# Fitting a nanobody to a Pseudoalteromonas acyl carrier protein

A binder for this acyl carrier protein from Pseudoalteromonas has to cover a largely helical surface where hydrophobic side chains lie among acidic and basic ones. Burying the hydrophobic groups is generally favorable, but a charge shielded from water needs a polar partner in return. The problem is to meet both demands on one small face.

Target sequence: MKNKQIIKELILIQNPSVDLSNEADFSSSFAELGLDSIDVMTIVLKIKRELGIDINDEQLSKLGTVSELIEFLDNK

Starting nanobody (VHH, 122 residues): QVQLVESGGGLVQAGGSLRLSCAASGSISELNLVGWYRQAPGKQRELVAVISSDGKAVYADSVEGRSTISSDNAKNTVYLQLSSLKPEDTAVYYCNATEFSGGNWRGRRSYWGQGTQVTVSS

Folding the sequences together gives this model.
Amino acid sequence: MKNKQIIKELILIQNPSVDLSNEADFSSSFAELGLDSIDVMTIVLKIKRELGIDINDEQLSKLGTVSELIEFLDNK
Amino acid sequence: QVQLVESGGGLVQAGGSLRLSCAASGSISELNLVGWYRQAPGKQRELVAVISSDGKAVYADSVEGRSTISSDNAKNTVYLQLSSLKPEDTAVYYCNATEFSGGNWRGRRSYWGQGTQVTVSS
């Protein structure tokens, strides 16, 4: 995955208490990881700044896990 | 179903200020996020600012330091104060509200207003 490390870093900067140490954690929901809706919107804005990729509301509604987010970004 | 009505748009000179209002047909305290997006001619709709039910706010880089989002739960209204306006702020501004079913992003529901035009002249 091209963007895995960058996205992991963005998430951990946003909420340092999130645990992404295991592969299975990338398949947990944002809520199970402890990311609230403001955290997710902040991460979306950081992705635009760092990668130049906009994630609109419709696209975001289809992304339930960190691995799905990374896969979406890797296919851009 | 939540209905959202924007107001407060208009023509303003660069350096000026506007306050946009978004009135909701239901209690905004039960919505997870309420906020503002904008779409300039020939551009995709972009996030401007959002506020959560617990009062946390996040701003796009383009408006950070020049905008304040706030809520008035008694009036079921969210405000966006814009200052130091620039011609590039010219856009249709849309109110958006989001609610989650049990914290599930796949189950989120989104509601949009009709938009209000902001035009900033040089």

Residues are numbered sequentially along each chain, without an antibody numbering scheme. All structures and binding changes here come from a computational model that scores predicted interfaces, and none is measured.

At the start, the binder's Leu33, Leu47, Val50 and Val58 cover the target's helical stretch from Ser37 to Leu45. In CDR3, binder Trp105 rests against target Phe30, Ser37, Val40, Met41 and Leu60. Salt bridges join binder Lys56, Arg106 and Arg108 to target Asp36, Glu68 and Asp57, respectively.

Every replacement is made in the binder. Each mutant is built on, and compared with, the best design so far, which we call the template.

## K56I and S110Y

With K56I and S110Y, predicted affinity decreases sharply. In the template, CDR2 Lys56 pairs with target Asp36 and leans on Ile38, while CDR3 Ser110 hydrogen-bonds to target Asp57. Isoleucine cannot form a salt bridge, and tyrosine is much bulkier than serine. Either could matter, but the mutant has no reliable modelled arrangement to inspect.

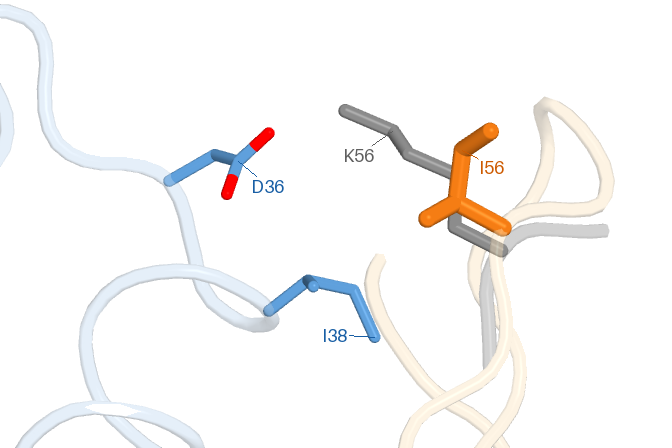
K56I near target Asp36 and Ile38, with the old side chain gray, the new one orange and target residues blue. In every panel, a dashed line is a polar contact in that particular model; the text follows the consensus of the predictions, so the two can differ.

## S52D and R106K

The mutant carrying S52D and R106K comes out ahead in the prediction. Lys106 keeps the salt bridge to target Glu68 and exchanges arginine's hydrogen bond to the Lys62 backbone for packing against Lys62 and Gly64. In CDR2, Asp52 still touches target Ile38 but brings a like charge near Asp36, and binder Ser110 loses its hydrogen bond. The lysine's fit may outweigh these apparent costs, though neither replacement is tested alone. Both enter the template.

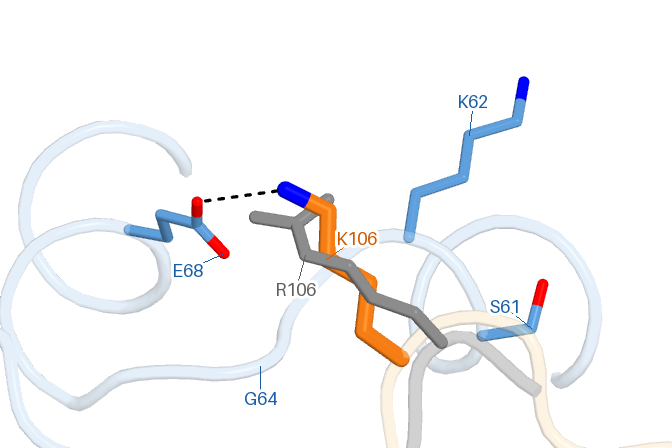
R106K beside target Ser61, Lys62, Gly64 and Glu68.

## V58A and T98V

V58A with T98V is superior by the score. Val58 in CDR2 packs against target Thr42 and Leu45, which the smaller alanine only grazes. Val98 in CDR3 brushes target Asp57, where threonine has no steady contact, and binder Ser110 regains its hydrogen bond to that aspartate. Less bulk may let the surfaces settle differently, but the contacts offer no clear explanation. Both replacements are carried forward.

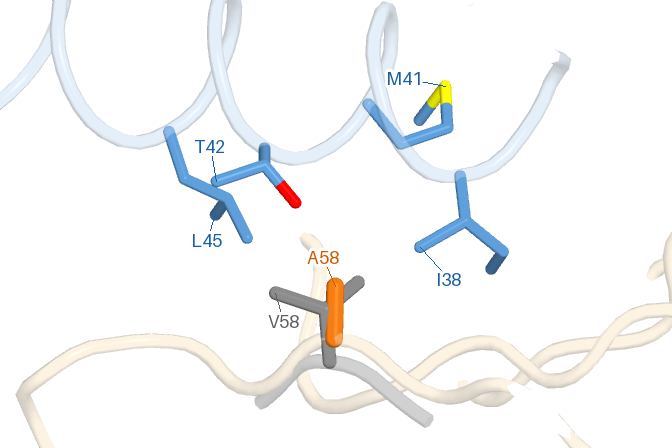
V58A with target Ile38, Met41, Thr42 and Leu45.

## D52E and W105V

Combining D52E and W105V puts the mutant far behind in the prediction. Valine is probably too small to cover the hydrophobic patch under binder Trp105, and glutamate lengthens an acidic side chain already near target Asp36. No dependable complex emerges, so both explanations remain conjecture.

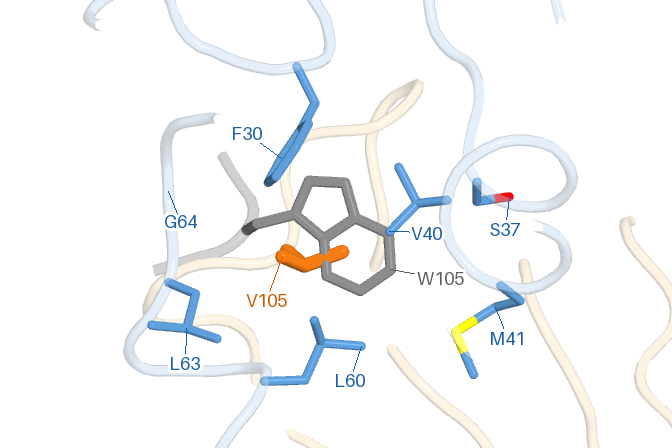
W105V at the target patch that includes Phe30, Val40, Met41 and Leu60.

## L33V and R108S

L33V and R108S leave predicted affinity about unchanged, and the template stays. Leu33 in CDR1 packs on target Ser37, Ile38 and Met41, whereas valine just reaches Ser37. Ser108 gives up the salt bridge to target Asp57 and the packing on Leu60 and Ser61, and binder Trp105 leaves Phe30. The framework may compensate, since binder Leu47 now meets target Met41 and binder Trp112 hydrogen-bonds to Asp57.

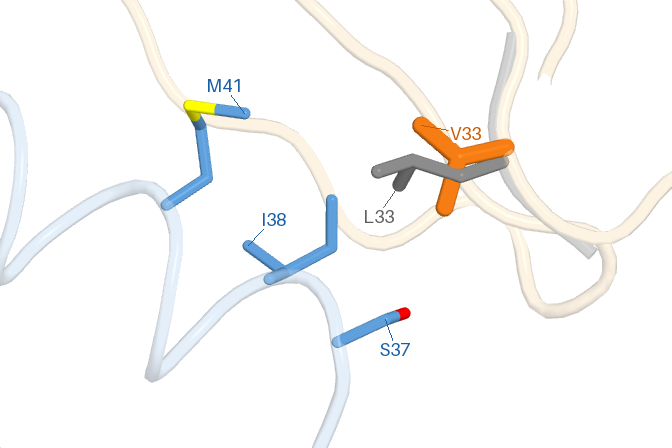
L33V next to target Ser37, Ile38 and Met41.

## G107V and S110G

The CDR3 pair G107V and S110G is markedly inferior by the score. Val107 presses on target Ser61, which glycine only skims, while Gly110 has no hydroxyl to offer target Asp57. Binder Arg108 also loses its salt bridge and Trp105 loses target Met41, although binder Lys56 gains a bridge to Asp39. Losses at unchanged neighbors suggest that the loop has shifted.

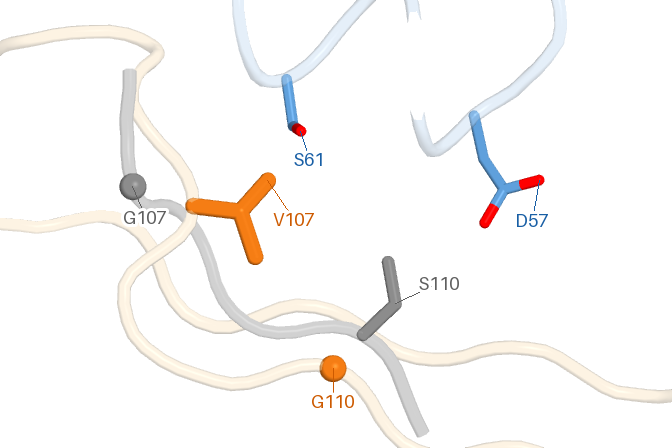
G107V and S110G with target Asp57 and Ser61.

## A57G, Y59R and G107Y

Predicted affinity falls steeply with A57G, Y59R and G107Y. Binder positions 57 and 59 keep only their marginal contacts with target Ile38 and Leu45. Tyr107 finds no steady partner, and binder Trp105 again slips off target Met41. Glycine allows backbone angles that other residues resist, so its removal from position 107 may distort CDR3, though the CDR2 replacements could also contribute.

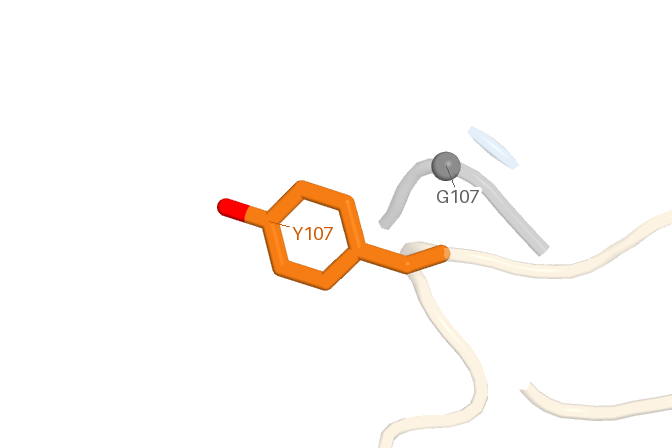
G107Y, with no target residue near enough to be drawn.

## D54R, K56R and W105F

The mutant with D54R, K56R and W105F is level with the template by the score and is not adopted. Binder Arg54 forms a salt bridge to target Asp36 where aspartate has no steady contact, and Arg56 bridges both Asp36 and Asp39. Phe105 holds target Ser37, Val40 and Leu60 but lets go of Phe30 and Met41. Gains and losses may cancel, or the exposed salt bridges may simply be worth little in competition with water.

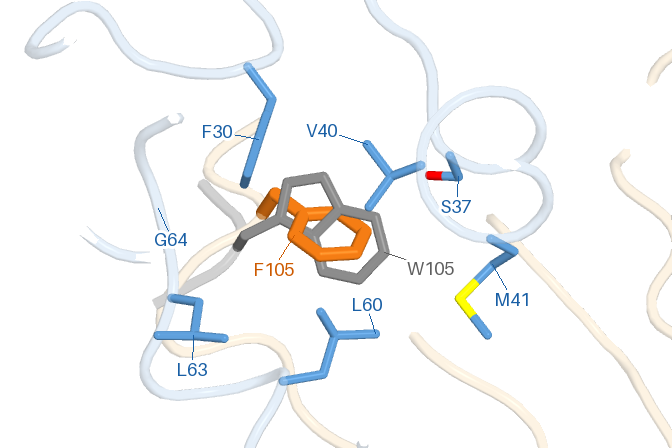
W105F among target Phe30, Ser37, Val40, Met41 and Leu60.

## D52S, Y59F and R108E

D52S, Y59F and R108E together come out far behind in the prediction. Glu108 puts an acid where arginine paired with target Asp57, and it retains only packing on Ser61. Binder Ser110 loses its hydrogen bond too, although framework Arg45 picks up a bridge to that aspartate. Ser52 still packs on target Ile38, and Phe59 remains peripheral. The charge reversal is a plausible cause, but binder Asp54 also moves near the like-charged target Asp36.

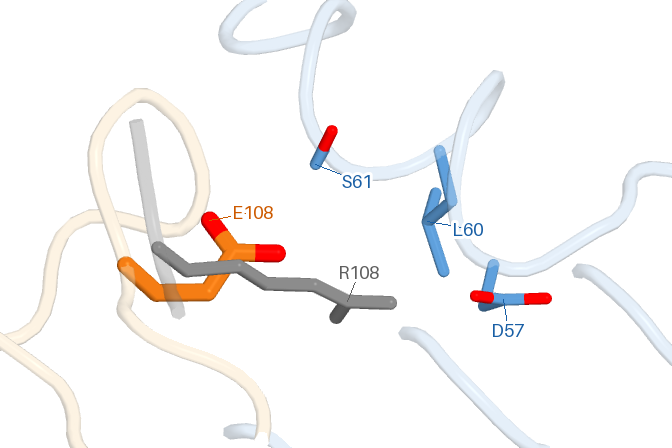
R108E near target Asp57, Leu60 and Ser61.

## L33E and K106L

A large decrease in predicted affinity follows L33E and K106L. Glu33 hydrogen-bonds to target Ser37 but abandons leucine's packing on Ile38 and Met41. Leu106 lies along target Lys62, Leu63 and Gly64, yet cannot pair with Glu68. Binder Trp105 and Trp112 also lose some packing. The mutant adds charge at a hydrophobic spot and removes it opposite an acid, and either mismatch could be costly.

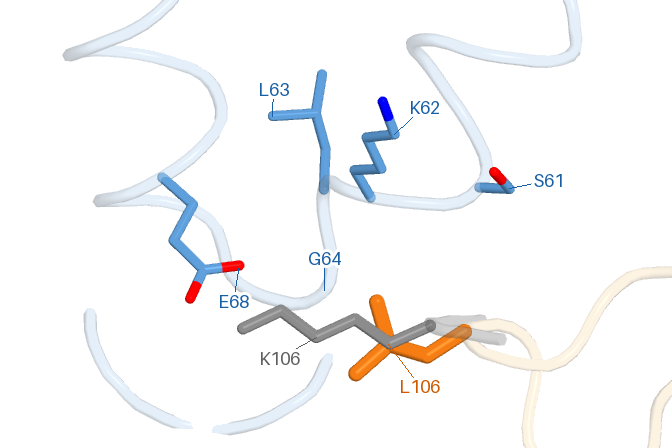
K106L alongside target Lys62, Leu63, Gly64 and Glu68.

## A57T and S110T

A57T with S110T is inferior by the score. Thr57, like alanine, hardly reaches target Ile38. Thr110 keeps a hydroxyl but no longer hydrogen-bonds to target Asp57, perhaps because its extra methyl group restricts how the hydroxyl can point. That is the only evident change in contacts, which makes position 110 the likelier cause.

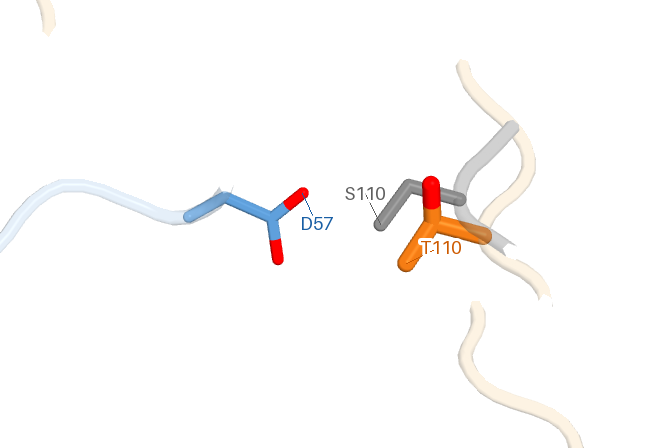
S110T beside target Asp57.

## Y59F and W105I

Predicted affinity decreases with Y59F and W105I. Phe59 grazes target Leu45 just as tyrosine does. Ile105 makes only glancing contact with target Ser37, Val40, Leu60 and Ser61, in place of tryptophan's broad packing. Isoleucine is hydrophobic, but its compact, branched shape seems a poor substitute for a flat ring here.

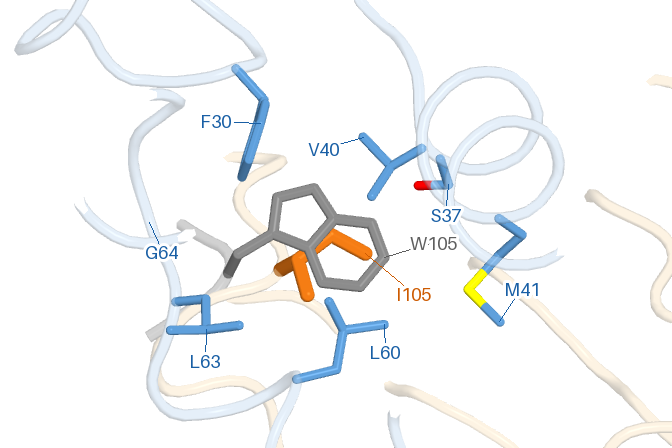
W105I over target Ser37, Val40, Met41 and Leu60.

## D52E, A57Q and S110A

The combination of D52E, A57Q and S110A is far inferior by the score. Glu52 adds hydrogen bonds to the side chain and backbone of target Ser37 but stays near the negative Asp36, and binder Leu33 loses its packing on Ile38. Gln57 remains marginal, while Ala110 cannot hydrogen-bond to target Asp57. The new hydrogen bonds apparently do not repay what is lost.

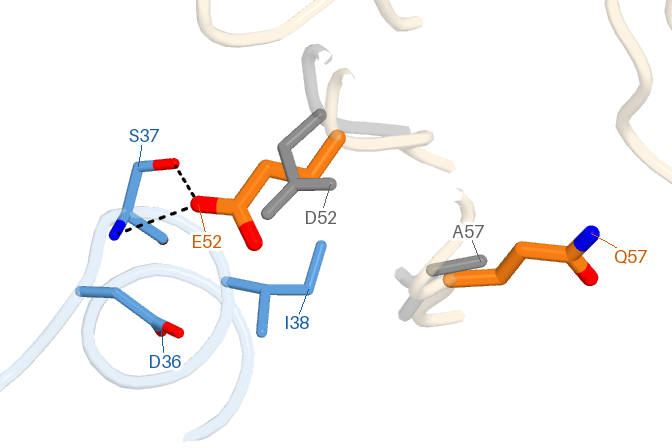
D52E and A57Q with target Asp36, Ser37 and Ile38.

## A58F and R108K

A58F and R108K lower predicted affinity greatly. A phenyl ring at binder position 58 may crowd target Thr42 and Leu45. Lys108 preserves the positive charge but lacks arginine's reach and flat guanidinium group, so it may meet target Asp57 differently. The model finds no trustworthy placement for this mutant, and neither idea can be checked.

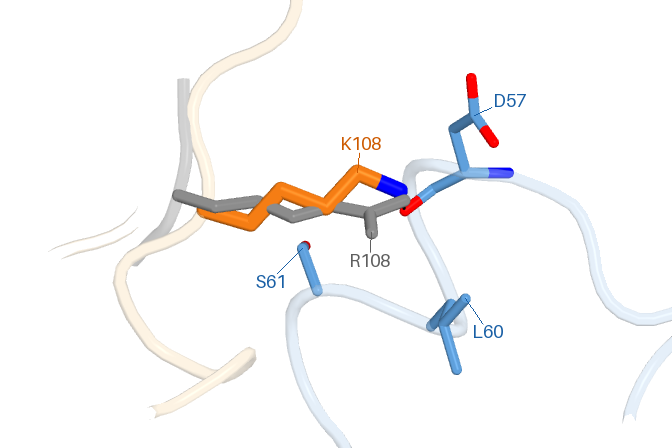
R108K near target Asp57, Leu60 and Ser61.

## D52S and R108P

With D52S and R108P, the mutant comes out a long way behind in the prediction. Ser52 only brushes target Ser37 and Ile38. Pro108 packs on target Ser61 but forms no salt bridge, and binder Ser110 loses its bond to Asp57. Since the mutant with Ser108 holds level, the missing charge is probably not the whole explanation, and proline's constraint on the backbone may matter.

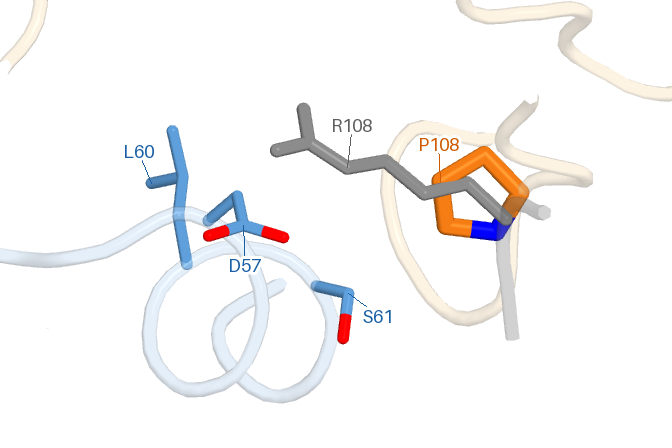
R108P with target Asp57, Leu60 and Ser61.

## V50Y, G107K and R108N

V50Y, G107K and R108N give a large drop in predicted affinity. Tyr50 in CDR2 packs on target Met41 as valine does, and binder Leu47 joins it. Neither Lys107 nor Asn108 makes steady contact, so this part of CDR3 releases target Asp57, Leu60 and Ser61. The result fits a preference for glycine at position 107, without isolating it.

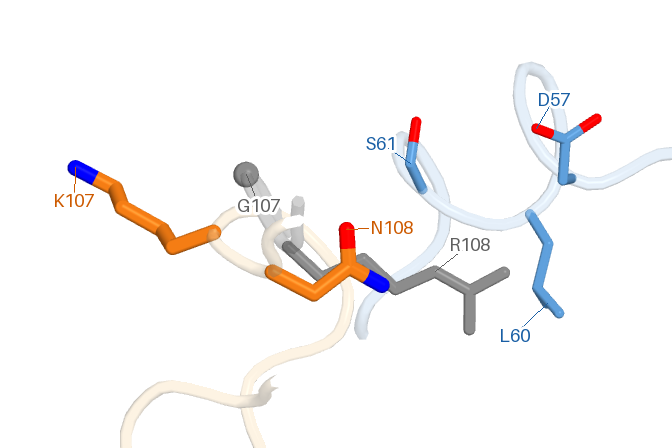
R108N and G107K with target Asp57, Leu60 and Ser61.

## I51L, A57Y and K106R

The mutant bearing I51L, A57Y and K106R is inferior by the score. Leu51 and Tyr57 scarcely touch target Ile38, like the residues they replace. Arg106 keeps the bridge to target Glu68 and recovers the hydrogen bond to the Lys62 backbone, but loses lysine's packing on Lys62 and Gly64. This mirrors the earlier R106K result and suggests that lysine fits better, although both comparisons include other replacements.

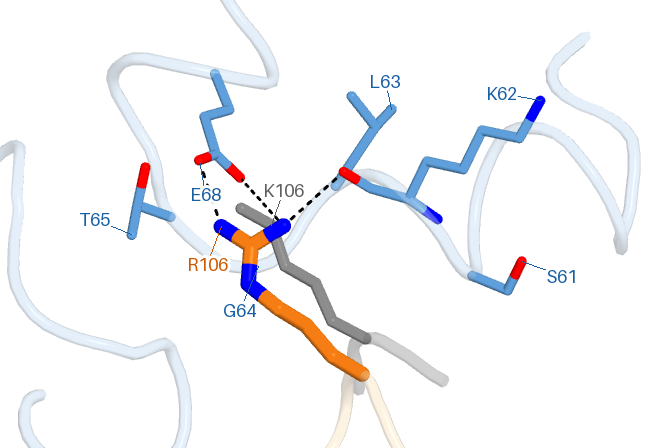
K106R beside target Lys62, Gly64, Thr65 and Glu68.

## A57T, F100L and W105F

Predicted affinity increases greatly with A57T, F100L and W105F. Phe105 packs on target Ser37, Val40, Met41 and Leu60, giving up tryptophan's contact with Phe30. Leu100 touches target Ser37 more lightly than phenylalanine, and Thr57 stays peripheral. Meanwhile, binder Asn104 gains hydrogen bonds to target Ser29 and the Phe30 backbone, and binder Leu47 reaches Met41.

The smaller CDR3 side chains may let the loop seat more closely. A57T and W105F each appear earlier without a gain, so the benefit may depend on F100L or on the combination. All three enter the template.

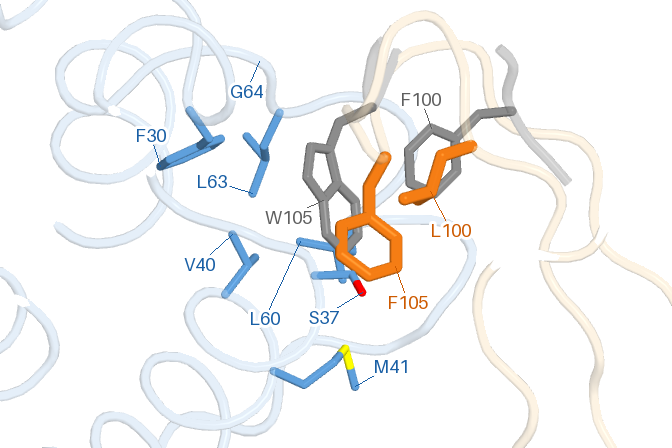
W105F and F100L with target Phe30, Ser37, Val40, Met41 and Leu60.

## F105L and S110R

F105L with S110R comes out behind the new template in the prediction. Leu105 keeps target Val40 and Leu60 but loses Ser37 and Met41, again suggesting that a ring covers this patch better. Arg110 forms a salt bridge to target Asp57 and packs on Ser61. However, binder Arg108 loses its hydrogen bond to the Asp57 backbone, Asn104 its bond to target Ser29, and Leu33 its packing on Ile38.

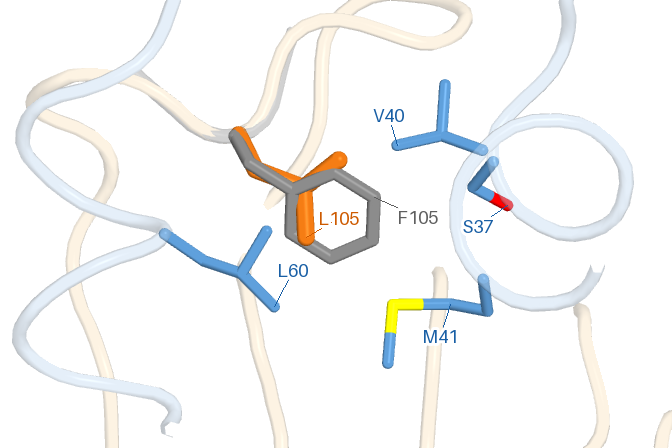
F105L against target Ser37, Val40, Met41 and Leu60.

## What this target asks of a binder

The best design overall carries S52D, A57T, V58A, T98V, F100L, W105F and R106K. It is far superior to the starting nanobody by the score, and its interface is predicted with confidence.

Final sequence: QVQLVESGGGLVQAGGSLRLSCAASGSISELNLVGWYRQAPGKQRELVAVIDSDGKTAYADSVEGRSTISSDNAKNTVYLQLSSLKPEDTAVYYCNAVELSGGNFKGRRSYWGQGTQVTVSS

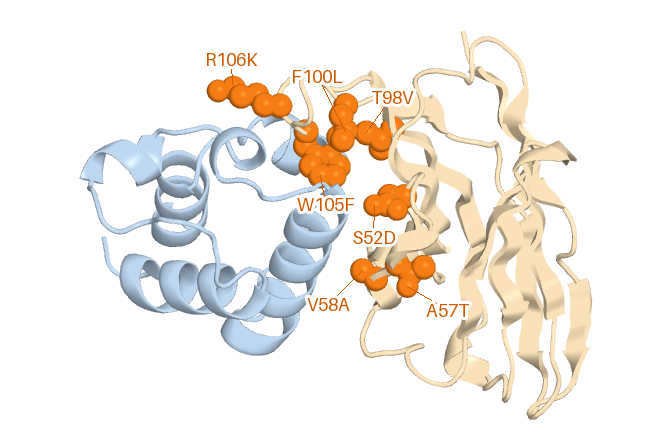
The whole final complex, with the target pale blue, the binder pale orange and side chains that differ from the start as orange spheres.

Because every mutant combines replacements, preferences at single positions are inferences. At the center, the predictions favor an aromatic ring at binder position 105, covering target Val40, Met41 and Leu60. Phenylalanine does best in the company of Leu100 and Thr57, with Asn104 hydrogen-bonding to target Ser29 and the backbone of Phe30 and Ala31. Hydrophobic binder residues at 33, 47 and 50 cover target Ile38, Met41 and Leu45, while a small residue suits position 58.

Around this center, the predictions favor binder Lys106 opposite target Glu68, and Gly107, whose backbone hydrogen-bonds to that of target Ser61. Binder Arg108 and Ser110 engage target Asp57, although serine at 108 is tolerated in one mutant. Binder position 56 keeps a positive charge facing target Asp36, and Asp52 is retained despite its like charge. Framework Glu46 and Asp61 pair with target Lys48 and Arg49, but no mutant tests them.

The predictions weigh against aliphatic residues at binder position 105, any of the tested substitutes for Gly107 or Ser110, acids at 33 or 108, and glutamate at 52. They do not reliably reward extra salt bridges or hydrogen bonds, and instead favor side chains that let the neighboring contacts form together.